# Fitting a nanobody to an acyl carrier protein

How do you grip a surface that is both greasy and charged? Our target, an acyl carrier protein from Actinomycetes, presents helices and loops where leucines and valines sit among acidic side chains. A binder has to cover the hydrocarbon without stranding the charges.

The target: MSTDMGTDVGTDVLKDIVGMLVDVVGEDFLLDLDVGLDTTFNEDLALESIEFVALAEKLQRRYGERVEFAAFIAGMDLDQIMRMTVGDLVRHVESRLRPAGL

The starting nanobody: QVQLQESGGGLVQAGGSLRLSCAASGNISNIIFMGWYRQAPGKEREFVASISSDGRTNYADSVKGRFTISRDNAKNTVYLQMNSLKPEDTAVYYCAVLLLQEIPGLRARSYWGQGTQVTVSS

This is the structural model for those sequences.
């Protein structure tokens, strides 16, 4: 499934999100890290709230309002936000894009 | 197994120019960005310039207007044109790449070249 010719949305979304992270935290920060779907924004990436807001703005500019990032975050309590992973974000974006990506 | 090979370093007088090259080979299908970093003796490694897969560039303030990063996608090679060189530009220059690989699980990983010496005499 993941290597099928018609289904590379998850790879593209992760690539976009990591690129946005580079823009937010700087080119030096992500080097020498091993960033995967299990990587947490708070503990592993040490993302501050202002950087998280910057990331949200980039997501909205790239994917538009249909990503519904504000609603996604509003459904979480603080503990959930503190434990949020890169994979959680990728899956959310994929769920908002997948029906339209045929 | 990604390999980066830098070239083009050397000795140059202040005010002169050099062009560095960095060729990437191996499993490099999903590059996020490539960039140049430098480290002078006794100092921390510092960012110089980067170019993303979509062509956006970024520069350290200390080199902006003097250095230009560019890319040849067909050769998976990035270049750093360094003009108006100053003695404080003396350092080992490293190429780095950030790319996605499937190992098991999709991960963003970085690779570094071995470095090329740039020496700017006054």
């Amino acid at each position: 499934m993941s290597t099928d010719m018609g289904t590379d949305v998850g790879t593209d979304v992760l690539k976009d999100i990591v690129g946005m992270l580079v823009d937010v935290v700087g080119e030096d920060f992500l080097l020498d890290l091993d960033v995967g779907l299990d990587t947490t924004f708070n503990e592993d990436l040490a993302l501050e709230s202002i950087e998280f807001v910057a990331l949200a703005e980039k997501l909205q500019r790239r994917y538009g309002e249909r990503v519904e990032f504000a609603a996604f975050i509003a459904g979480m309590d603080l503990d959930q936000i503190m434990r949020m992973t890169v994979g959680d974000l990728v899956r959310h974006v994929e769920s908002r894009l997948r029906p339209a990506g045929l | 197994q990604v390999q980066l090979q830098e070239s083009g370093g050397g000795l140059v007088q202040a005010g002169g120019s050099l062009r560095l090259s960095c060729a990437a080979s191996g499993n490099i299908s999903n590059i996020i960005f490539m960039g140049w970093y430098r480290q002078a003796p006794g100092k921390e490694r510092e960012f110089v310039a980067s170019i993303s897969s979509d062509g956006r560039t970024n520069y350290a303030d200390s080199v902006k207007g003097r250095f230009t990063i560019s890319r040849d996608n067909a050769k998976n090679t990035v270049y750093l044109q360094m003009n108006s060189l100053k003695p404080e530009d003396t350092a080992v220059y490293y190429c780095a790449v950030l790319l996605l690989q499937e190992i098991p699980g999709l991960r963003a990983r970085s690779y570094w070249g071995q470095g090329t010496q740039v020496t700017v005499s006054s």

Numbering runs sequentially along each chain, not by an antibody scheme. All structures and binding effects here are computed, and none has been tested experimentally. Each design modifies the best so far, which we call the reference.

## Design 1

All told, p.Ile31Thr + p.Ser53Trp + p.Leu100Phe + p.Ser110Arg is predicted to bind far more weakly. In the reference, binder Leu100 rests against target Leu14 and Lys15, while binder Ser110 hydrogen-bonds to the backbone of target Asp32. Bulkier side chains may not fit there, but the variant has no reliable pose to check.

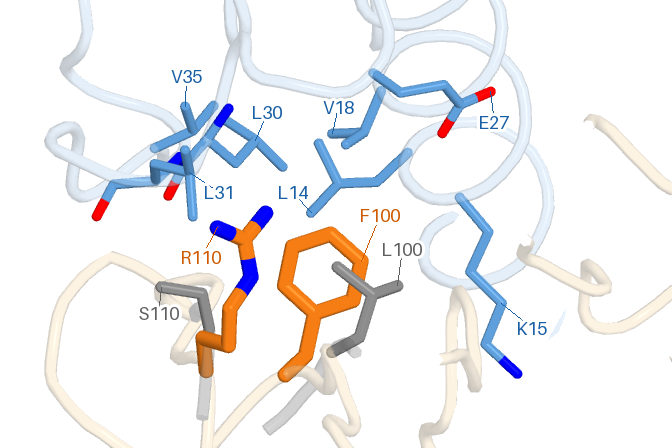
p.Leu100Phe and p.Ser110Arg near target Leu14, Lys15 and Leu31, with old side chains gray, new ones orange and target residues blue. Throughout, dashed lines are the polar contacts of just the one model drawn; the discussion ignores those that don't recur across predictions.

## Design 2

Compared with the reference, p.Val97Ile + p.Leu98Glu + p.Leu106Gln + p.Arg107Lys shows a large predicted loss of affinity. Two binder leucines facing target Leu30 and Leu14 turn polar, and the arginine bridging target Asp34 and Asp38 is shortened. With no convincing complex, we cannot apportion blame.

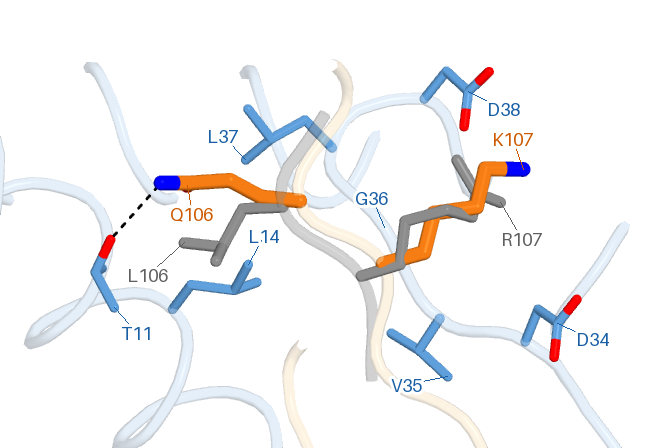
p.Arg107Lys and p.Leu106Gln near target Thr11, Leu14, Asp34 and Asp38.

## Design 3

With p.Leu106Ile in place, the target is predicted to be engaged about as well as before. Isoleucine keeps the contacts with target Thr11 and Leu14 and adds Leu37. Either branched hydrocarbon seems to serve, and we keep leucine.

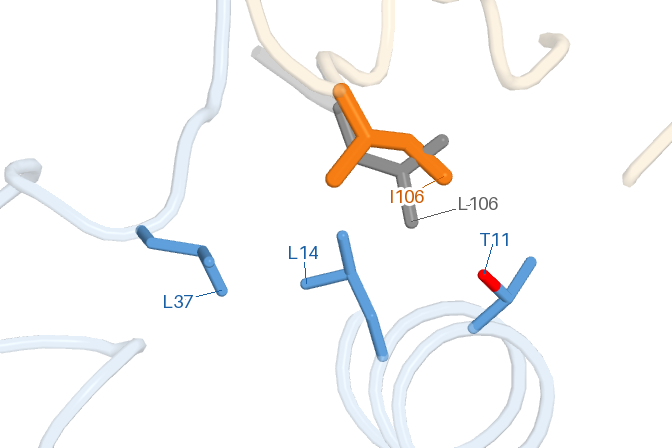
p.Leu106Ile beside target Thr11, Leu14 and Leu37.

## Design 4

The outcome of p.Leu98Ser is a predicted gain in binding. That is surprising, since leucine packs against target Leu30 and serine only grazes it. Binder Phe33 now reaches target Leu30, and binder Ala108 reaches target Leu33, though other contacts disappear. The neighbors may be settling into the vacated space. This becomes the reference.

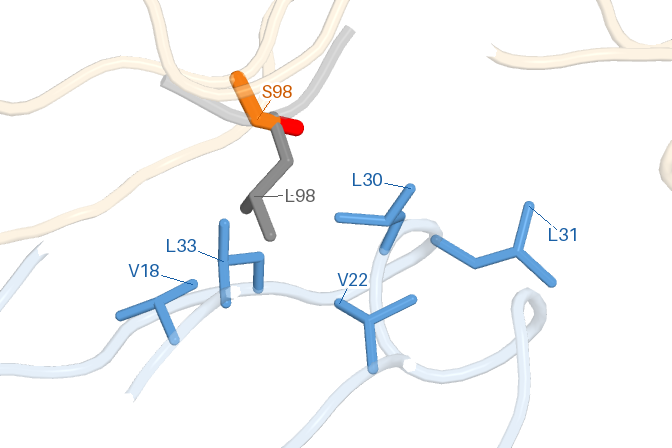
p.Leu98Ser near target Leu30 and Leu33.

## Design 5

In p.Ile28Val + p.Ser98Leu + p.Leu100Val + p.Glu102Arg, predicted recognition is better. The restored binder Leu98 touches target Val18, Leu30 and Leu33, so serine is no requirement. Binder Val100 keeps its predecessor's partners, and position 28 still makes no steady contact. Binder Arg102 reverses a charge and pairs with target Asp8, sensible chemistry on an acidic surface. No replacement earns individual credit, and all four carry forward.

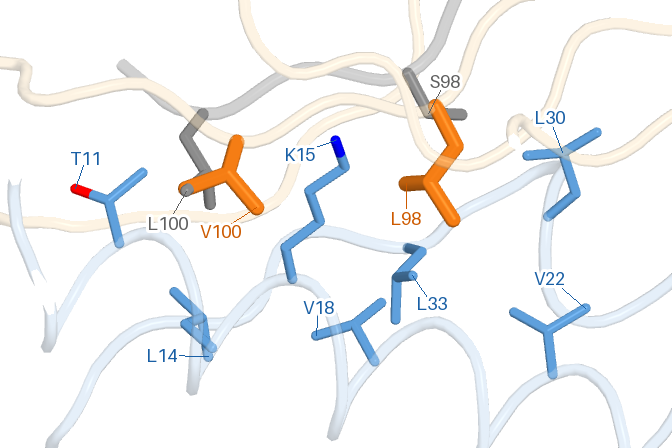
p.Leu100Val and p.Ser98Leu near target Thr11, Leu14, Lys15, Val18 and Leu30.

## Design 6

Overall, p.Ala108Leu is predicted to bind no differently. It preserves the backbone hydrogen bond to target Val35 and adds packing there, but binder Leu98 loses target Val18. This looks like an even trade, and alanine stays.

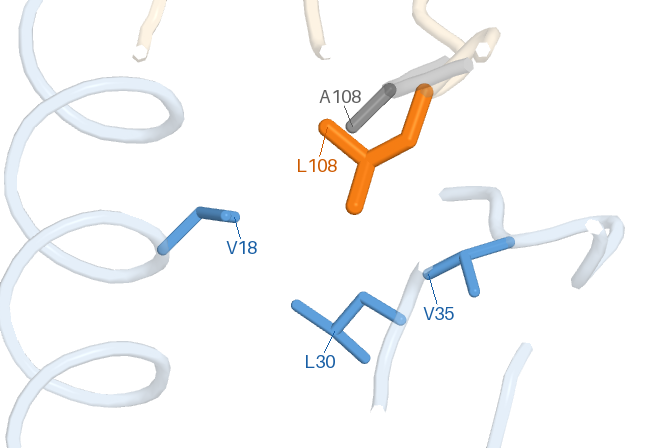
p.Ala108Leu beside target Val18, Leu30 and Val35.

## Design 7

Against the reference, p.Phe33Leu + p.Ala96Tyr + p.Val100Ala + p.Ser110Asp shows a steep drop in predicted affinity. The side chains covering target Val22 and Leu14 shrink, binder position 96 grows, and an acid arrives near the target's acidic loop. Any of these could matter, and no trustworthy pose emerges.

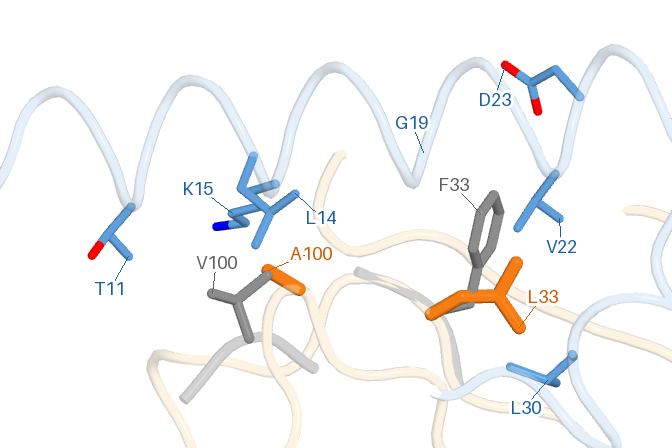
p.Val100Ala and p.Phe33Leu near target Leu14, Lys15 and Val22, overlaid on the reference pose.

## Design 8

With p.Ile32Val + p.Leu98Ser + p.Val100Thr + p.Ser110Arg, modeled engagement is far worse, and the binder's placement is uncertain. Serine at binder position 98 helped earlier, so either its context or its companions matter. Arginine may crowd the place where binder Ser110 meets the backbone of target Leu30 and Leu33.

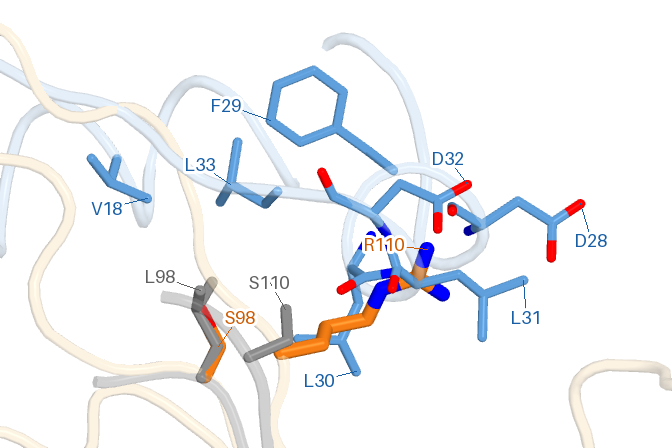
p.Ser110Arg and p.Leu98Ser near target Leu30, Leu31 and Leu33, overlaid on the reference pose.

## Design 9

The result of p.Asn30Lys + p.Asn58Val is a predicted loss of binding. Binder Lys30 gains a salt bridge to target Asp12, but valine cannot supply the hydrogen bond that binder Asn58 gives target Glu27. Plausibly, the new ion pair does not repay the loss of that partner.

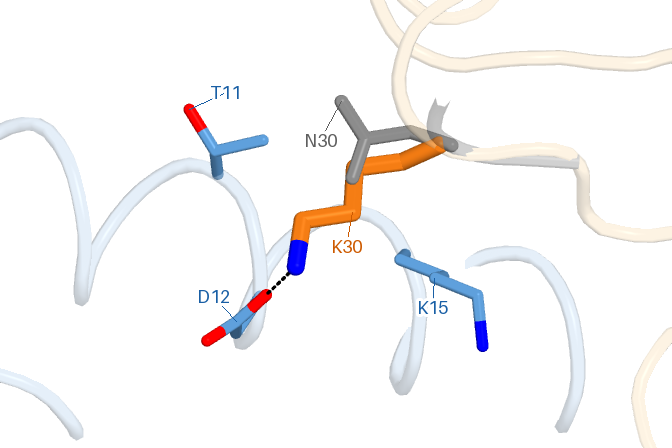
p.Asn30Lys beside target Thr11, Asp12 and Lys15.

## Design 10

In p.Arg107Pro, predicted recognition is much poorer, with no dependable pose. Binder Arg107 pairs with target Asp34 and lies along Val35 and Gly36. Proline removes the charge and constrains the backbone, possibly disturbing the neighboring hydrogen bond from binder Ala108 to target Val35.

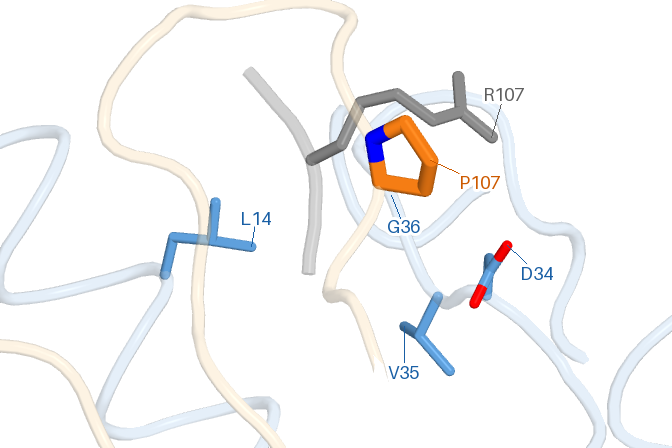
p.Arg107Pro near target Asp34, Val35 and Gly36.

## Design 11

On balance, p.Phe33Tyr is expected to bind about equally well. The ring keeps target Val22 and adds Leu30, while the hydroxyl hydrogen-bonds to target Asp23. That bond may merely replace one to water. Phenylalanine stays.

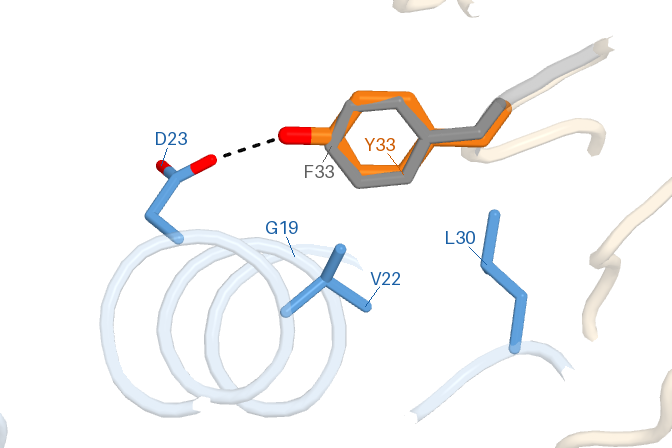
p.Phe33Tyr beside target Val22, Asp23 and Leu30.

## Design 12

Relative to the reference, p.Phe33Tyr + p.Arg102Lys + p.Arg107Tyr + p.Ser110Asp loses a great deal of predicted affinity. Binder Tyr33 was neutral alone, and Lys102 still pairs with target Asp8. Suspicion falls on binder Tyr107, which forfeits the salt bridge to target Asp34, and binder Asp110, which loses serine's hydrogen bonds and brings negative charge near target Asp32.

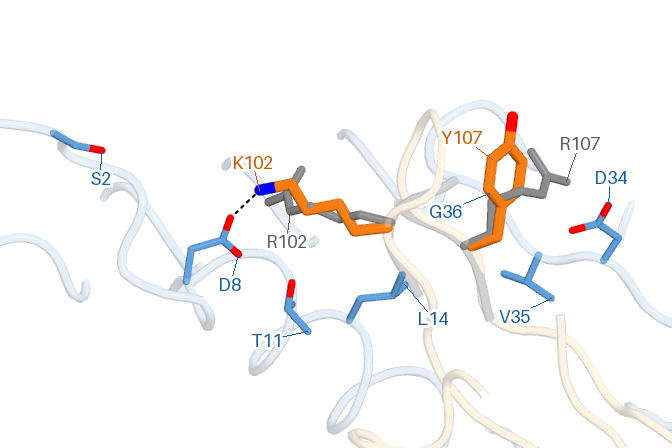
p.Arg107Tyr and p.Arg102Lys near target Asp8, Asp34 and Gly36.

## Design 13

With p.Ile32Val + p.Ser110Gly, the target is predicted to be engaged better. Both replacements give up contacts: binder Val32 keeps target Val18 but releases Lys15, and glycine drops serine's hydrogen bonds. Meanwhile, binder Ala96 meets target Leu31, and binder Trp112 hydrogen-bonds to target Asp32. Less bulk may allow closer seating. The pair enters the reference together.

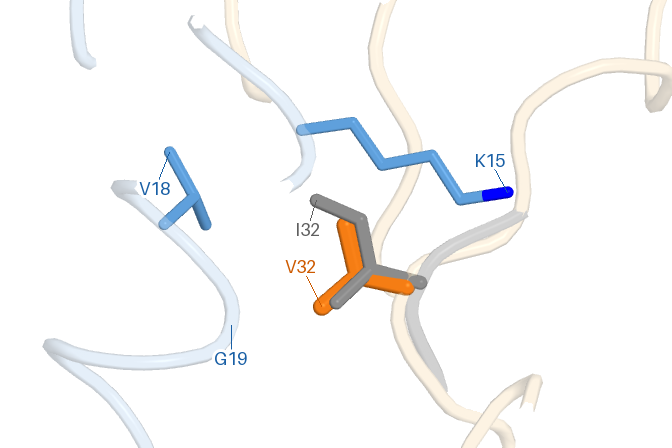
p.Ile32Val beside target Lys15, Val18 and Gly19.

## Design 14

The outcome of p.Ala108Trp is a large predicted loss of binding. Yet the indole keeps target Val18 and the backbone bond to Val35, and reaches Leu14, Leu30, Leu45 and Val86. Added contacts alone cannot explain this. Since leucine is tolerated, tryptophan may simply exceed the available room.

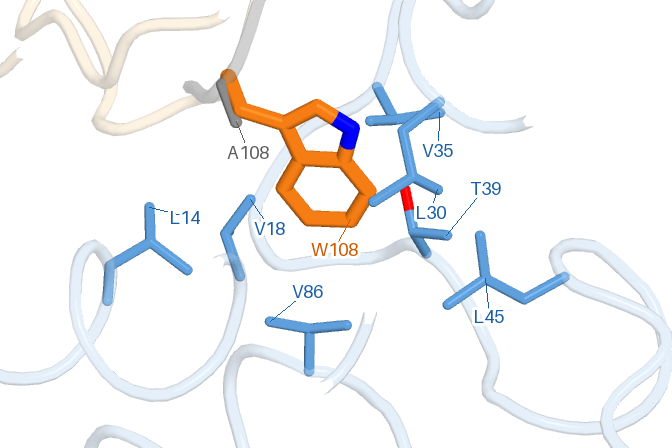
p.Ala108Trp among target Leu14, Val18, Leu30, Val35, Leu45 and Val86.

## Design 15

In p.Phe33Arg, predicted recognition is essentially intact. Arginine still lies against target Val22 and forms salt bridges with Asp23 and Glu27, but gives up Leu31. Polar gains seem to offset lost packing, and the reference stands.

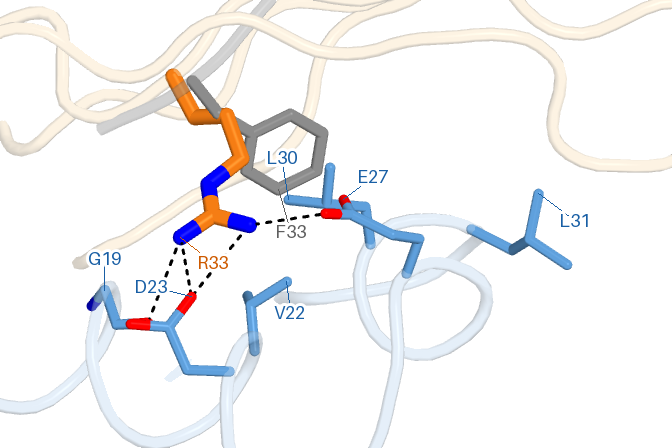
p.Phe33Arg near target Gly19, Val22, Asp23 and Glu27.

## Design 16

Taken together, p.Asn30Arg + p.Ala96Leu + p.Leu106Pro + p.Arg107Lys is predicted to bind far more weakly. Binder Arg30 pairs with target Asp12, but binder Lys107, although positive, loses the bridge to target Asp34. Binder Leu96 only brushes target Leu31, and proline at 106 may distort the binder's loop. The causes cannot be separated.

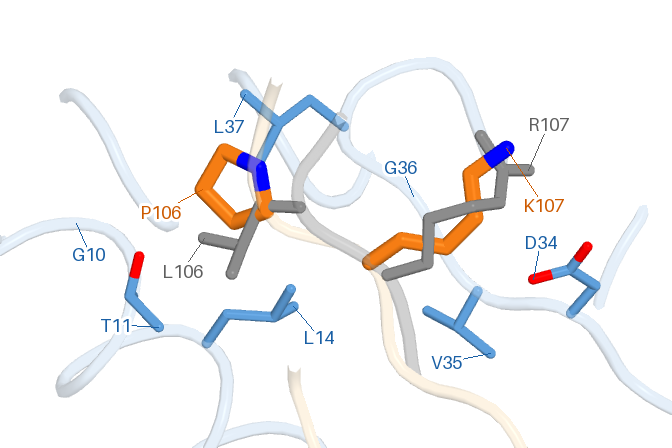
p.Leu106Pro and p.Arg107Lys near target Thr11, Leu14, Asp34 and Leu37.

## Design 17

Compared with the reference, p.Asn30Lys + p.Ala108Trp shows a severe predicted loss of affinity, and no credible pose. Tryptophan in place of the alanine facing target Val18 was already costly alone, and lysine at binder position 30 offers no rescue.

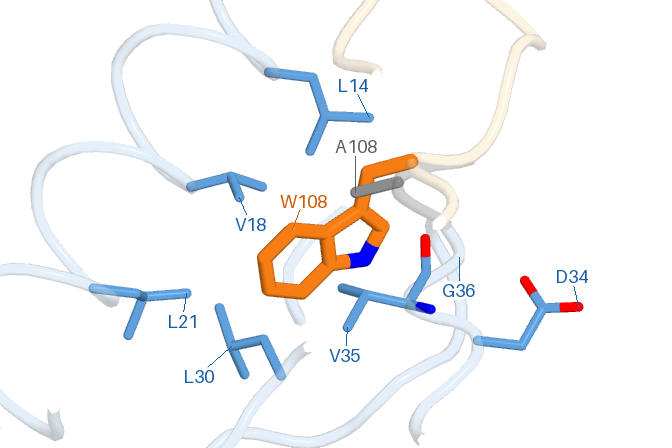
p.Ala108Trp near target Leu14, Val18 and Val35, overlaid on the reference pose.

## What this target wants

Design 13 is the best overall, with a confidently modeled interface and predicted binding far better than the start. It carries p.Ile28Val + p.Ile32Val + p.Leu100Val + p.Glu102Arg + p.Ser110Gly.

Its sequence: QVQLQESGGGLVQAGGSLRLSCAASGNVSNIVFMGWYRQAPGKEREFVASISSDGRTNYADSVKGRFTISRDNAKNTVYLQMNSLKPEDTAVYYCAVLLVQRIPGLRARGYWGQGTQVTVSS

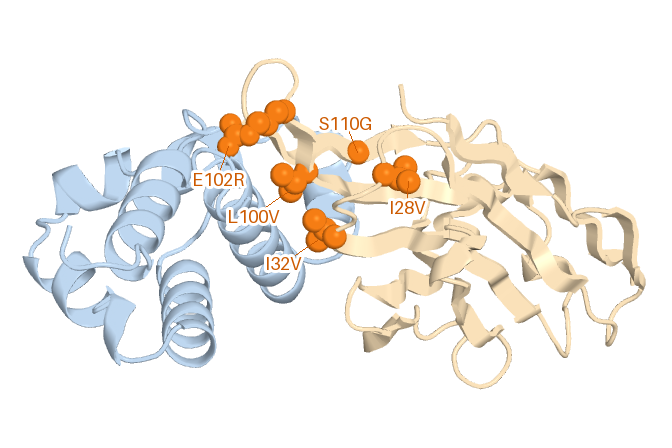
The final complex, with the target pale blue, the binder pale orange and side chains that differ from the start as orange spheres.

The predictions favor modest hydrocarbon side chains over the target's Leu14, Val18 and Leu30, supplied by binder Val32, Leu98, Val100, Leu106 and Ala108, though position 98 can also take serine. Binder Phe33, Tyr37, Ala96 and Trp112 cover target Leu31, and position 33 accepts tyrosine or arginine without predicted gain.

They also favor keeping partners for the target's acids: binder Ser50 and Asn58 for Glu27, binder Arg56 for Asp23, binder Arg45 and Trp112 for Asp32, and binder Arg107 and Arg109 for Asp34. Arg102's bridge to target Asp8 is not among the final model's contacts.

On the binder, the models argue against tryptophan at 108 and proline at 107. Other replacements of Arg107, and charged residues at 110, also accompany large predicted losses, though only in combinations. The favored binder keeps arginine at 107, stays small at 110, and preserves the backbone hydrogen bond from position 108 to target Val35.